# Replacing side chains in a minibinder against an AraC-type domain

The target is a protein from the Microgenomates group that contains an AraC-type arabinose-binding/dimerisation domain. Its binding site combines loop residues with a short stretch of helix and a strand, and presents both charged and aromatic side chains.

Target sequence: MKVAKNDAKLITREFTTIYSYPASSKAISAAYIEVKGRHPSGEKEQFIEHDLHVLFYITKGSGTITIENMPYELQEGDVLTIQPGQKYFIEGNISYVVVTSPAYYSEQNEIVAD

The starting design was a helical minibinder of 76 residues: SEEVEEVFSLDELSEEEAENLKRFIEWLVRKVRKNGRSPEEIEEAVRLVRKKLEEKGLPEKRIEELLKKLRKLMKQ

Predicted complex (target, then binder):
Amino acid sequence: MKVAKNDAKLITREFTTIYSYPASSKAISAAYIEVKGRHPSGEKEQFIEHDLHVLFYITKGSGTITIENMPYELQEGDVLTIQPGQKYFIEGNISYVVVTSPAYYSEQNEIVAD
Amino acid sequence: SEEVEEVFSLDELSEEEAENLKRFIEWLVRKVRKNGRSPEEIEEAVRLVRKKLEEKGLPEKRIEELLKKLRKLMKQ
């Protein structure tokens, strides 16, 4: 099923713009994210996706993703995956597609702060 | 799952929020059972569910009621 850009939910935060596409099933979903700074925005905050496998495909710019305290440089064309339960945060001037399996739901997400 | 639906009444939340949280709880219960129901796995699941219930604004008495049911489910 096609989801048009106009049907995406636009979420704007201090450093981030998110185009969240409604999932047509619970098996998989996608978003497009533009970061100019840090995501999550809090200096010591990190995400944990407890239930999701997450795939990033970098479409524009560059930055760094830190996964379980290991930094990885990112540039256009790179693919990166995050396993359920891994801490991560991203920073830079960077845009990417996020694919999750199963489909994203916020109740499984946790933000932790050191 | 029918177990989580029967045990957890989440009338304080919207239908979508309740369904999604029950889905997460079901996933946690399955994980704990598959991993042998260790005390460490149970307490981690309880911590996560408590955090989510607090974020949704449920009263503490209500949260403790739900967590008691959750512990029982995970130990079965």

All structures and binding outcomes described here were predicted by computer, and none was measured in an experiment.

The binder met the target with its second and third helices. On helix 2, E19 formed a salt bridge with target K26, while N20, L21, R23 and F24 gathered around target Y105 and E107, and W27 lay against target H50 and D51. On helix 3, R47 and K51 paired with target E110, L48 touched target H50, and K52 and K56 reached target E107. Each trial was made from, and compared with, the best design so far, called the template.

## Trial 1: N20W, L21H and R23Y

With N20W, L21H and R23Y in helix 2, the binder was predicted to bind more weakly. Position 20 moved from target Y105 and E107 to D51, H53 and P102, and position 21 lost steady contact. Y23 hydrogen-bonded to target H50 and touched G85, whereas the arginine had lain against K26 and Y105. These new contacts belonged to a different binding orientation and apparently did not make up for the old ones.

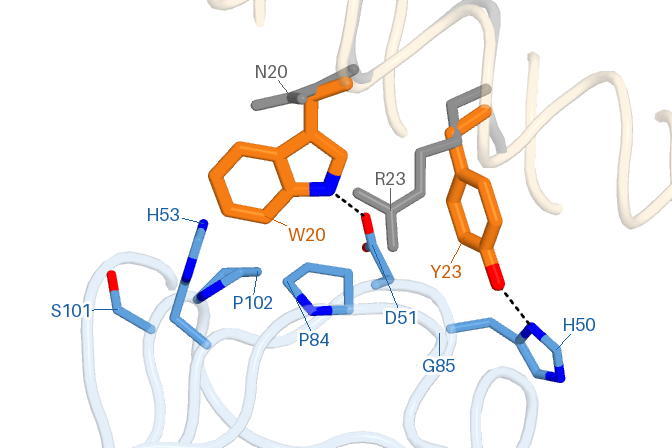
R23Y and N20W near target H50, D51, H53 and P102, with the old binder laid onto the new pose, old side chains in gray, new ones in orange and target residues in blue. Dashes in these pictures mark polar contacts in a single prediction; a bond that most other predictions lack is treated as absent in the text.

## Trial 2: F24W, K51D and K52R

The replacements F24W, K51D and K52R made the modelled interaction far weaker. F24 had nestled among target H50, Y105, E107 and Q108, K51 had paired with target E110, and K52 had hydrogen-bonded to the backbone of target N109. The variant could not be placed reliably. An aspartate facing E110 could well be repelled, although its effect cannot be separated from the others.

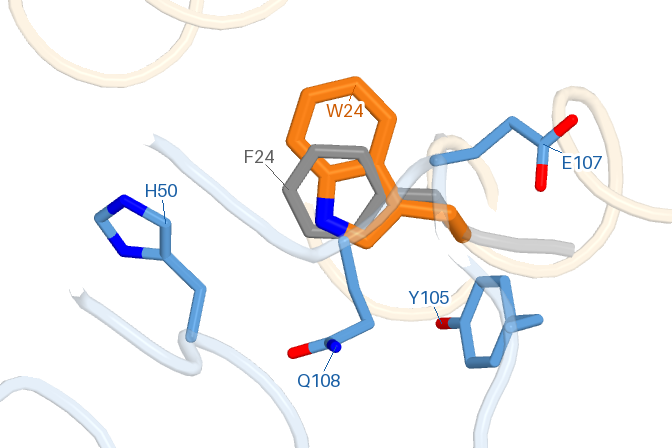
F24W among target H50, Y105, E107 and Q108, with the variant laid onto the earlier pose.

## Trial 3: E19D, L48F and K51E

Together, E19D, L48F and K51E were predicted to diminish binding. No dependable arrangement emerged, so only the old contacts offer clues. Aspartate shortened the side chain that had reached target K26, phenylalanine added bulk beside target H50, and glutamate reversed the charge facing target E110.

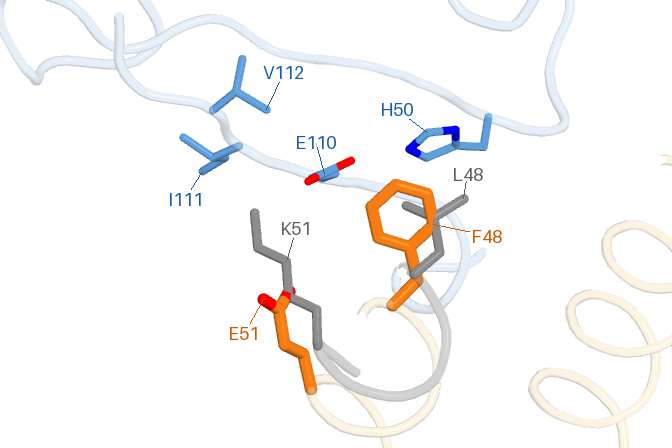
L48F and K51E with target H50, E110, I111 and V112.

## Trial 4: K52V

On its own, K52V was predicted to be harmless, leaving binding about the same. Valine kept this helix 3 position in contact with target E107 but gave up the hydrogen bond to the N109 backbone, which suggests that the bond contributed little. The starting design remained the template.

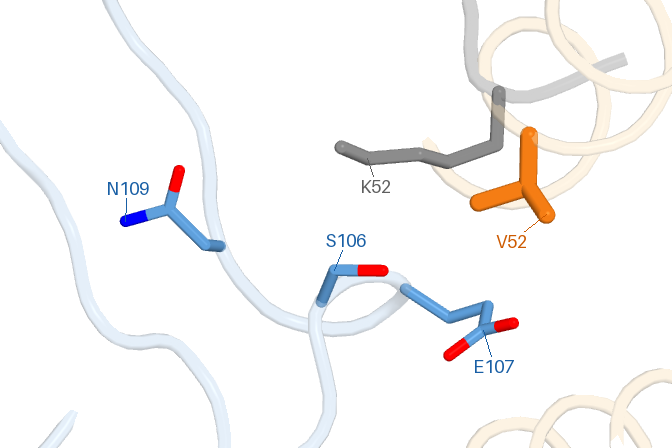
K52V beside target S106, E107 and N109.

## Trial 5: E17W

E17W, in helix 2, was inferior by the score. The glutamate had only grazed target E107, whereas tryptophan rested against it, and binder N20 gained a hydrogen bond to the same residue. However, binder E19 lost its salt bridge to target K26, binder R23 drew away from K26, and binder K56 no longer pressed against E107. A new contact at the rim may thus have cost more elsewhere than it supplied.

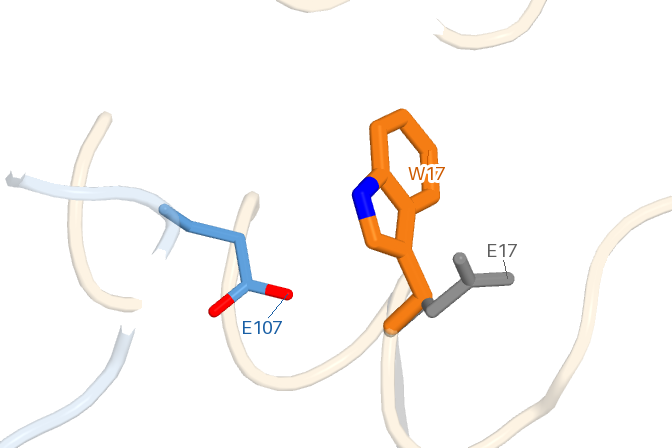
E17W next to target E107.

## Trial 6: L48Q

The helix 3 replacement L48Q was predicted to be very harmful. Leucine had leaned on target H50, and with glutamine the binder had no well-defined position. The two side chains are similar in size, so the likely problem was a polar amide where a nonpolar surface had met the histidine ring.

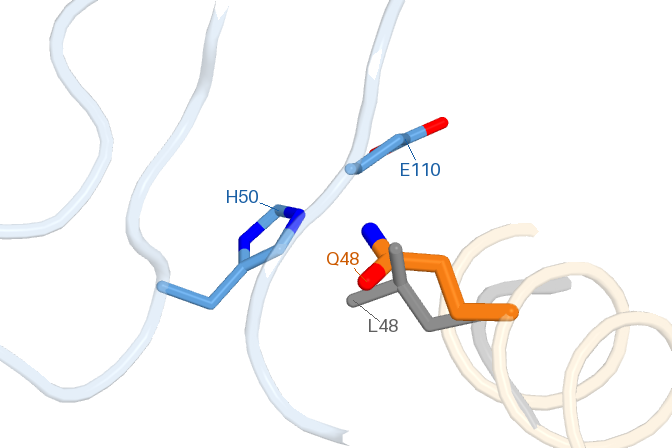
L48Q with target H50 and E110.

## Trial 7: L21Y, R47Y and K52Y

A variant carrying L21Y, R47Y and K52Y was predicted to bind much more weakly. L21 and K52 had touched target E107, and R47 had formed a salt bridge with target E110. Where the tyrosines would sit was uncertain. Removing positive charge near these glutamates is one plausible cause, and crowding by the rings is another.

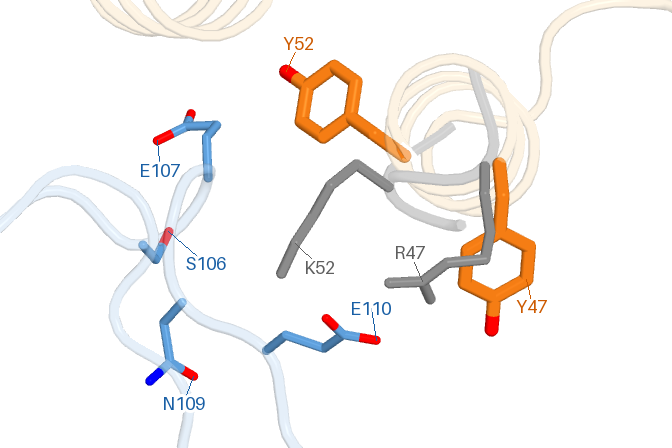
K52Y and R47Y near target E107, N109 and E110.

## Trial 8: L21W

L21W was predicted to boost binding, and the variant became the template. The tryptophan only brushed target E107, against which leucine had rested. Elsewhere on helix 2, R23 gained a hydrogen bond to the backbone of target A103 and left target K26, while N20 lost contact with target E107 and F24 with target H50. The benefit may have come from a small resettling of the helix, but the contacts do not clearly explain it.

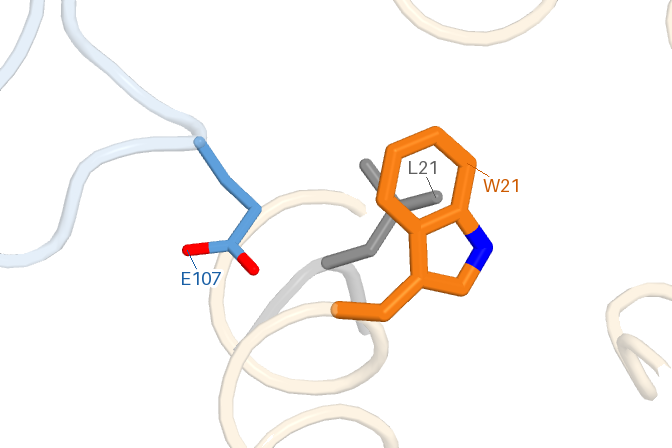
L21W beside target E107.

## Trial 9: R47E

The modelled interaction became far weaker when R47E was introduced into the new template. Arginine had made a salt bridge with target E110, and the variant found no convincing fit. This isolated charge reversal probably turned an attraction into a repulsion.

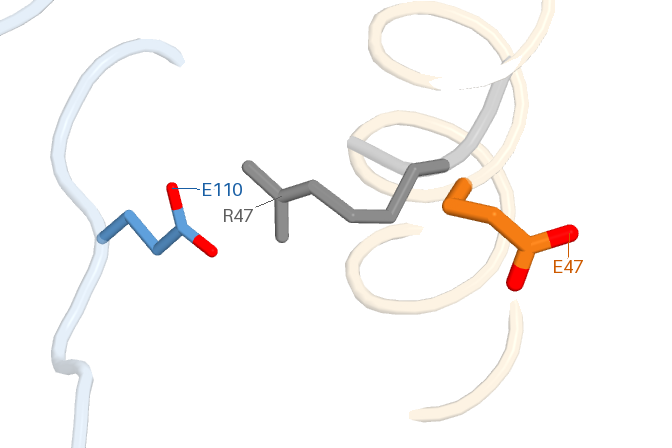
R47E and target E110.

## Trial 10: L48Q

L48Q, now in the presence of W21, was again predicted to diminish binding greatly. In this template leucine touched both H50 and E110 of the target, and glutamine left the complex unresolved. The same result in both backgrounds strengthened the case against a polar side chain here.

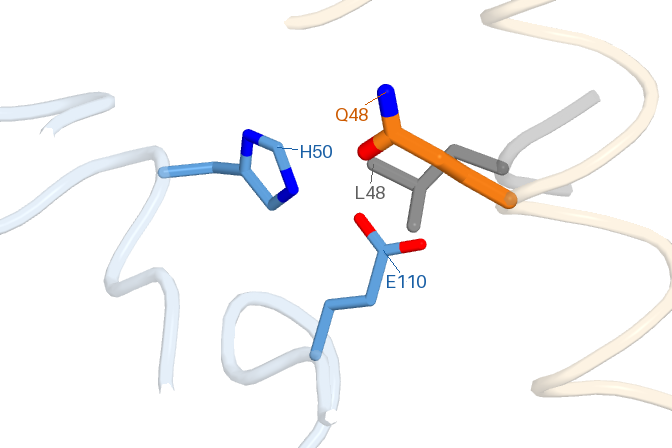
L48Q near target H50 and E110.

## Trial 11: F24N

F24N was far inferior by the score. The phenylalanine on helix 2 had spanned target Y105, E107 and Q108, and the variant's placement was unreliable. A small, polar asparagine presumably could not replace the broad surface that the ring offered to these neighbours.

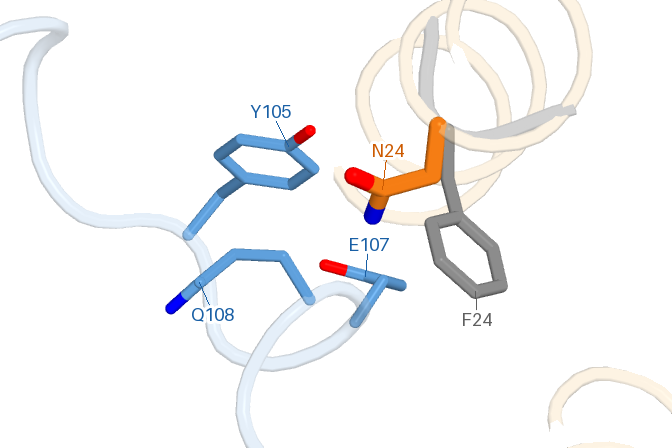
F24N with target Y105, E107 and Q108, the variant superimposed on the earlier pose.

## Trial 12: E44R, K51R and K52V

Combining E44R, K51R and K52V on helix 3 was predicted to be strongly harmful. E44 had made only glancing contact with target H50, while K51 had bonded to target E110 and the I111 backbone, and K52 to the N109 backbone. No trustworthy new contacts could be assigned. Because K52V had been tolerated in the starting design, suspicion falls more on the arginines.

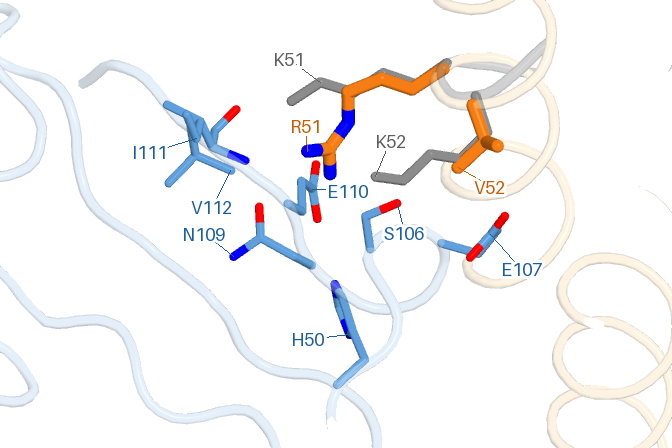
K51R and K52V near target E107, N109, E110 and I111, with the variant laid onto the earlier pose.

## Trial 13: R47Y, L48I and K51R

With R47Y, L48I and K51R, the binder was predicted to bind far more weakly. Its position on the target was left in doubt. Tyrosine could not reproduce the salt bridge to target E110, isoleucine altered the shape that had fitted against H50 and E110, and arginine changed the reach of the charge at position 51. Any of these could have contributed.

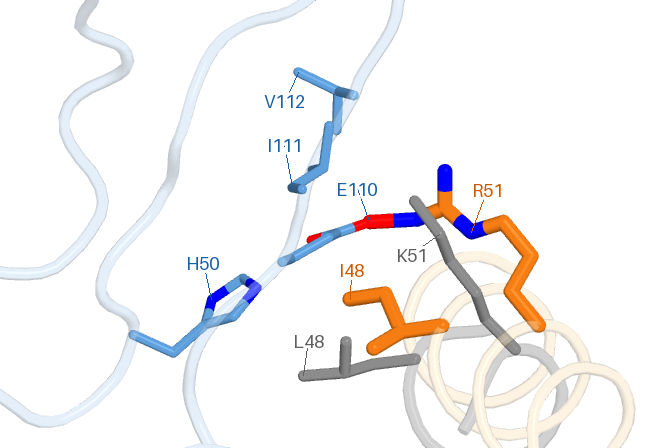
K51R and L48I alongside target H50, E110 and I111.

## Trial 14: K51H

K51H alone made the modelled interaction much weaker. Lysine had lain along target E110, paired with its charge and donated a hydrogen bond to the I111 backbone. The variant gave no reliable complex. Histidine is shorter and mostly uncharged at neutral pH, so it probably could not fill these roles together.

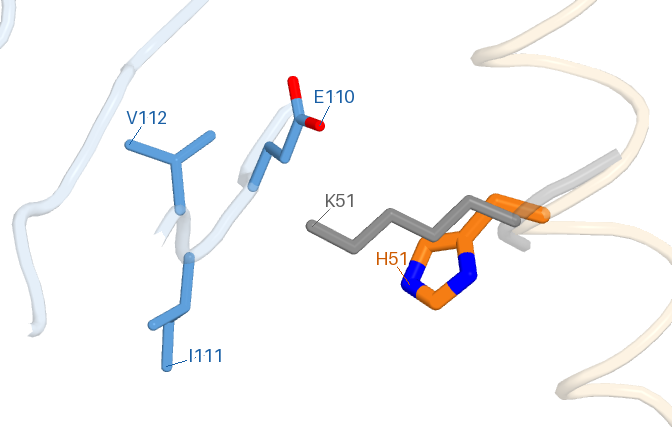
K51H beside target E110, I111 and V112.

## Trial 15: L48R

L48R was predicted to diminish binding sharply. Leucine's contacts with target H50 and E110 gave way to an uncertain placement. Although a positive charge might seem suited to E110, this result and those for glutamine suggest that the position needs a compact, nonpolar side chain.

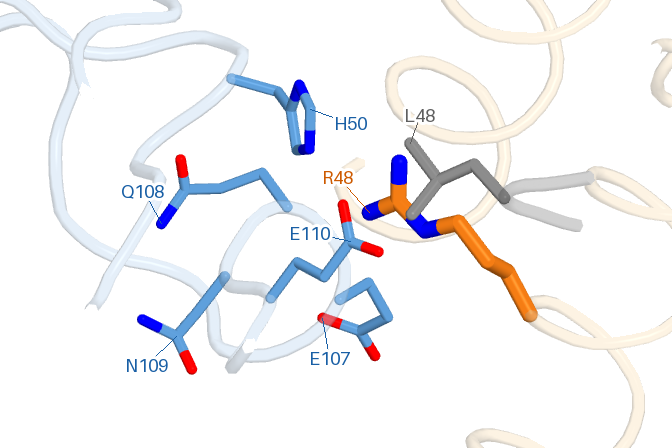
L48R among target H50, E107, Q108, N109 and E110.

## Trial 16: W27F

With W27F in helix 2, the binder was predicted to bind far more tightly, and the replacement joined L21W in the template. Phenylalanine stayed against target H50 and D51 but lacked tryptophan's hydrogen bond to D51. Meanwhile, binder E19 and R23 settled against target K26. The smaller side chain may have let the helix seat better, outweighing the lost bond.

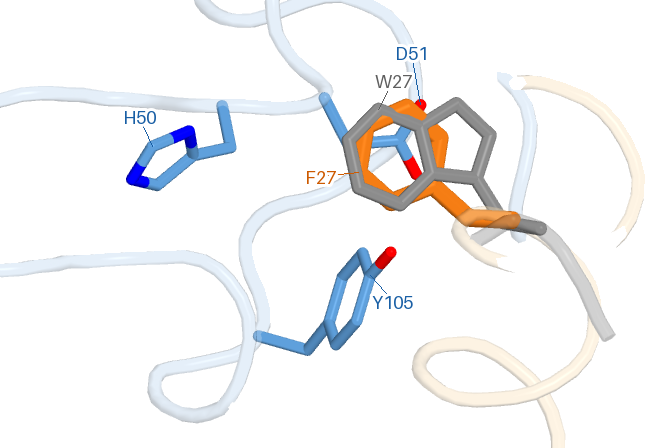
W27F with target H50, D51 and Y105.

## Trial 17: E17F, F24Y and F27M

The combination of E17F, F24Y and F27M was far inferior by the score. F17 rested on target E107, which glutamate had hardly reached, Y24 kept the contacts with target E107 and Q108, and M27 kept those with H50 and D51. Binder N20 also regained E107, and binder E44 no longer sat close to the like charge of target E110. These seemingly benign changes do not explain the result.

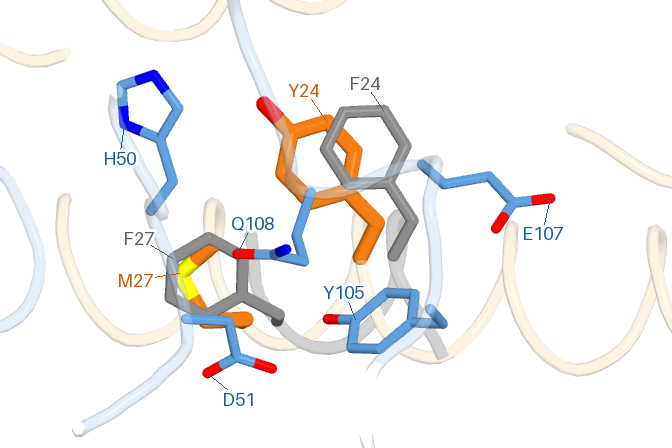
F24Y and F27M near target H50, D51, E107 and Q108.

## Trial 18: F27M

F27M by itself left the modelled interaction essentially unchanged, and the template kept F27. Methionine touched target H50 and D51 as phenylalanine had, so an aromatic ring appears unnecessary here. The loss in the previous trial therefore more likely arose from E17F, F24Y or the combination.

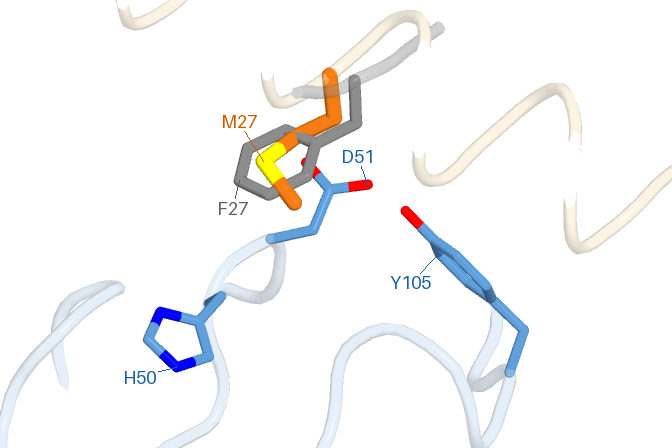
F27M beside target H50, D51 and Y105.

## Trial 19: K52V, E55K and K75R

K52V, E55K and K75R were jointly predicted to be helpful, and all were carried forward. V52 kept contact with target E107 without the bond to the N109 backbone, K55 just reached target N109, and position 75 on helix 4 still had no steady contact. Binder K56 gained close contact and a salt bridge with E107. Target E110 lost its contact with binder L48 but was also relieved of the nearby negative charge of binder E44. A better charge match may explain the gain, though no single replacement can be credited.

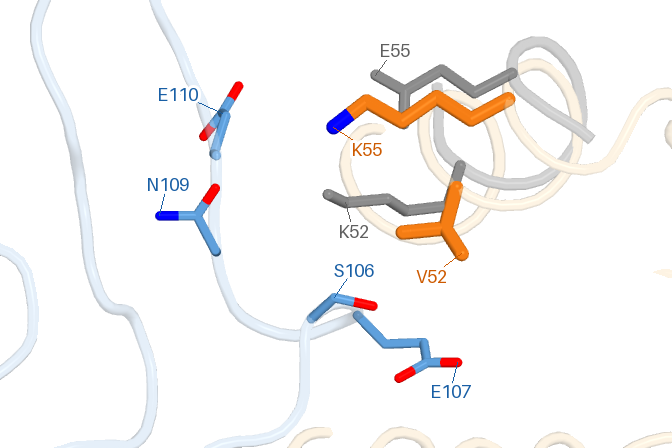
K52V and E55K near target S106, E107, N109 and E110.

## The final design: L21W, W27F, K52V, E55K and K75R

The best design overall came from trial 19: SEEVEEVFSLDELSEEEAENWKRFIEFLVRKVRKNGRSPEEIEEAVRLVRKVLEKKGLPEKRIEELLKKLRKLMRQ

It was predicted to bind far more tightly than the starting design, and its interface was modelled with confidence.

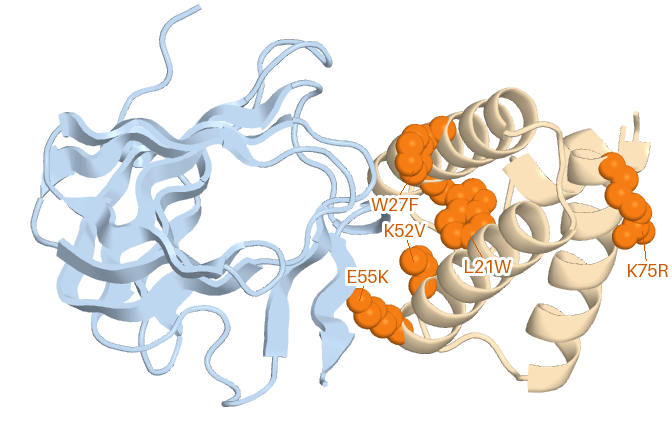
The whole final complex, with the target in pale blue, the binder in pale orange and side chains that differ from the start as orange spheres.

## What this target wants from a binder

The predictions favor positive charges facing the target's glutamates: binder R47 and K51 at E110, and K56 at E107. Lysine seems especially suited to position 51, where it also reaches the backbone of target I111. On helix 2, an acidic E19 complements target K26, N20 touches target Y105, and R23 lies against both while bonding to the backbone of target A103.

They also favor well-fitted nonpolar side chains: phenylalanine at binder position 24 against target Y105, E107 and Q108, leucine at 48 against H50, and phenylalanine or methionine in preference to tryptophan at 27 against H50 and D51. Tryptophan is preferred to leucine at 21 despite little direct contact, and valine suffices at 52.

The predictions argue against an acidic residue at 47, histidine at 51, polar or charged residues at 48, asparagine at 24 and tryptophan at 17. Every variant that replaced K51, L48, R47 or F24, alone or in combination, was predicted to bind more weakly, so these are the binder residues to preserve first.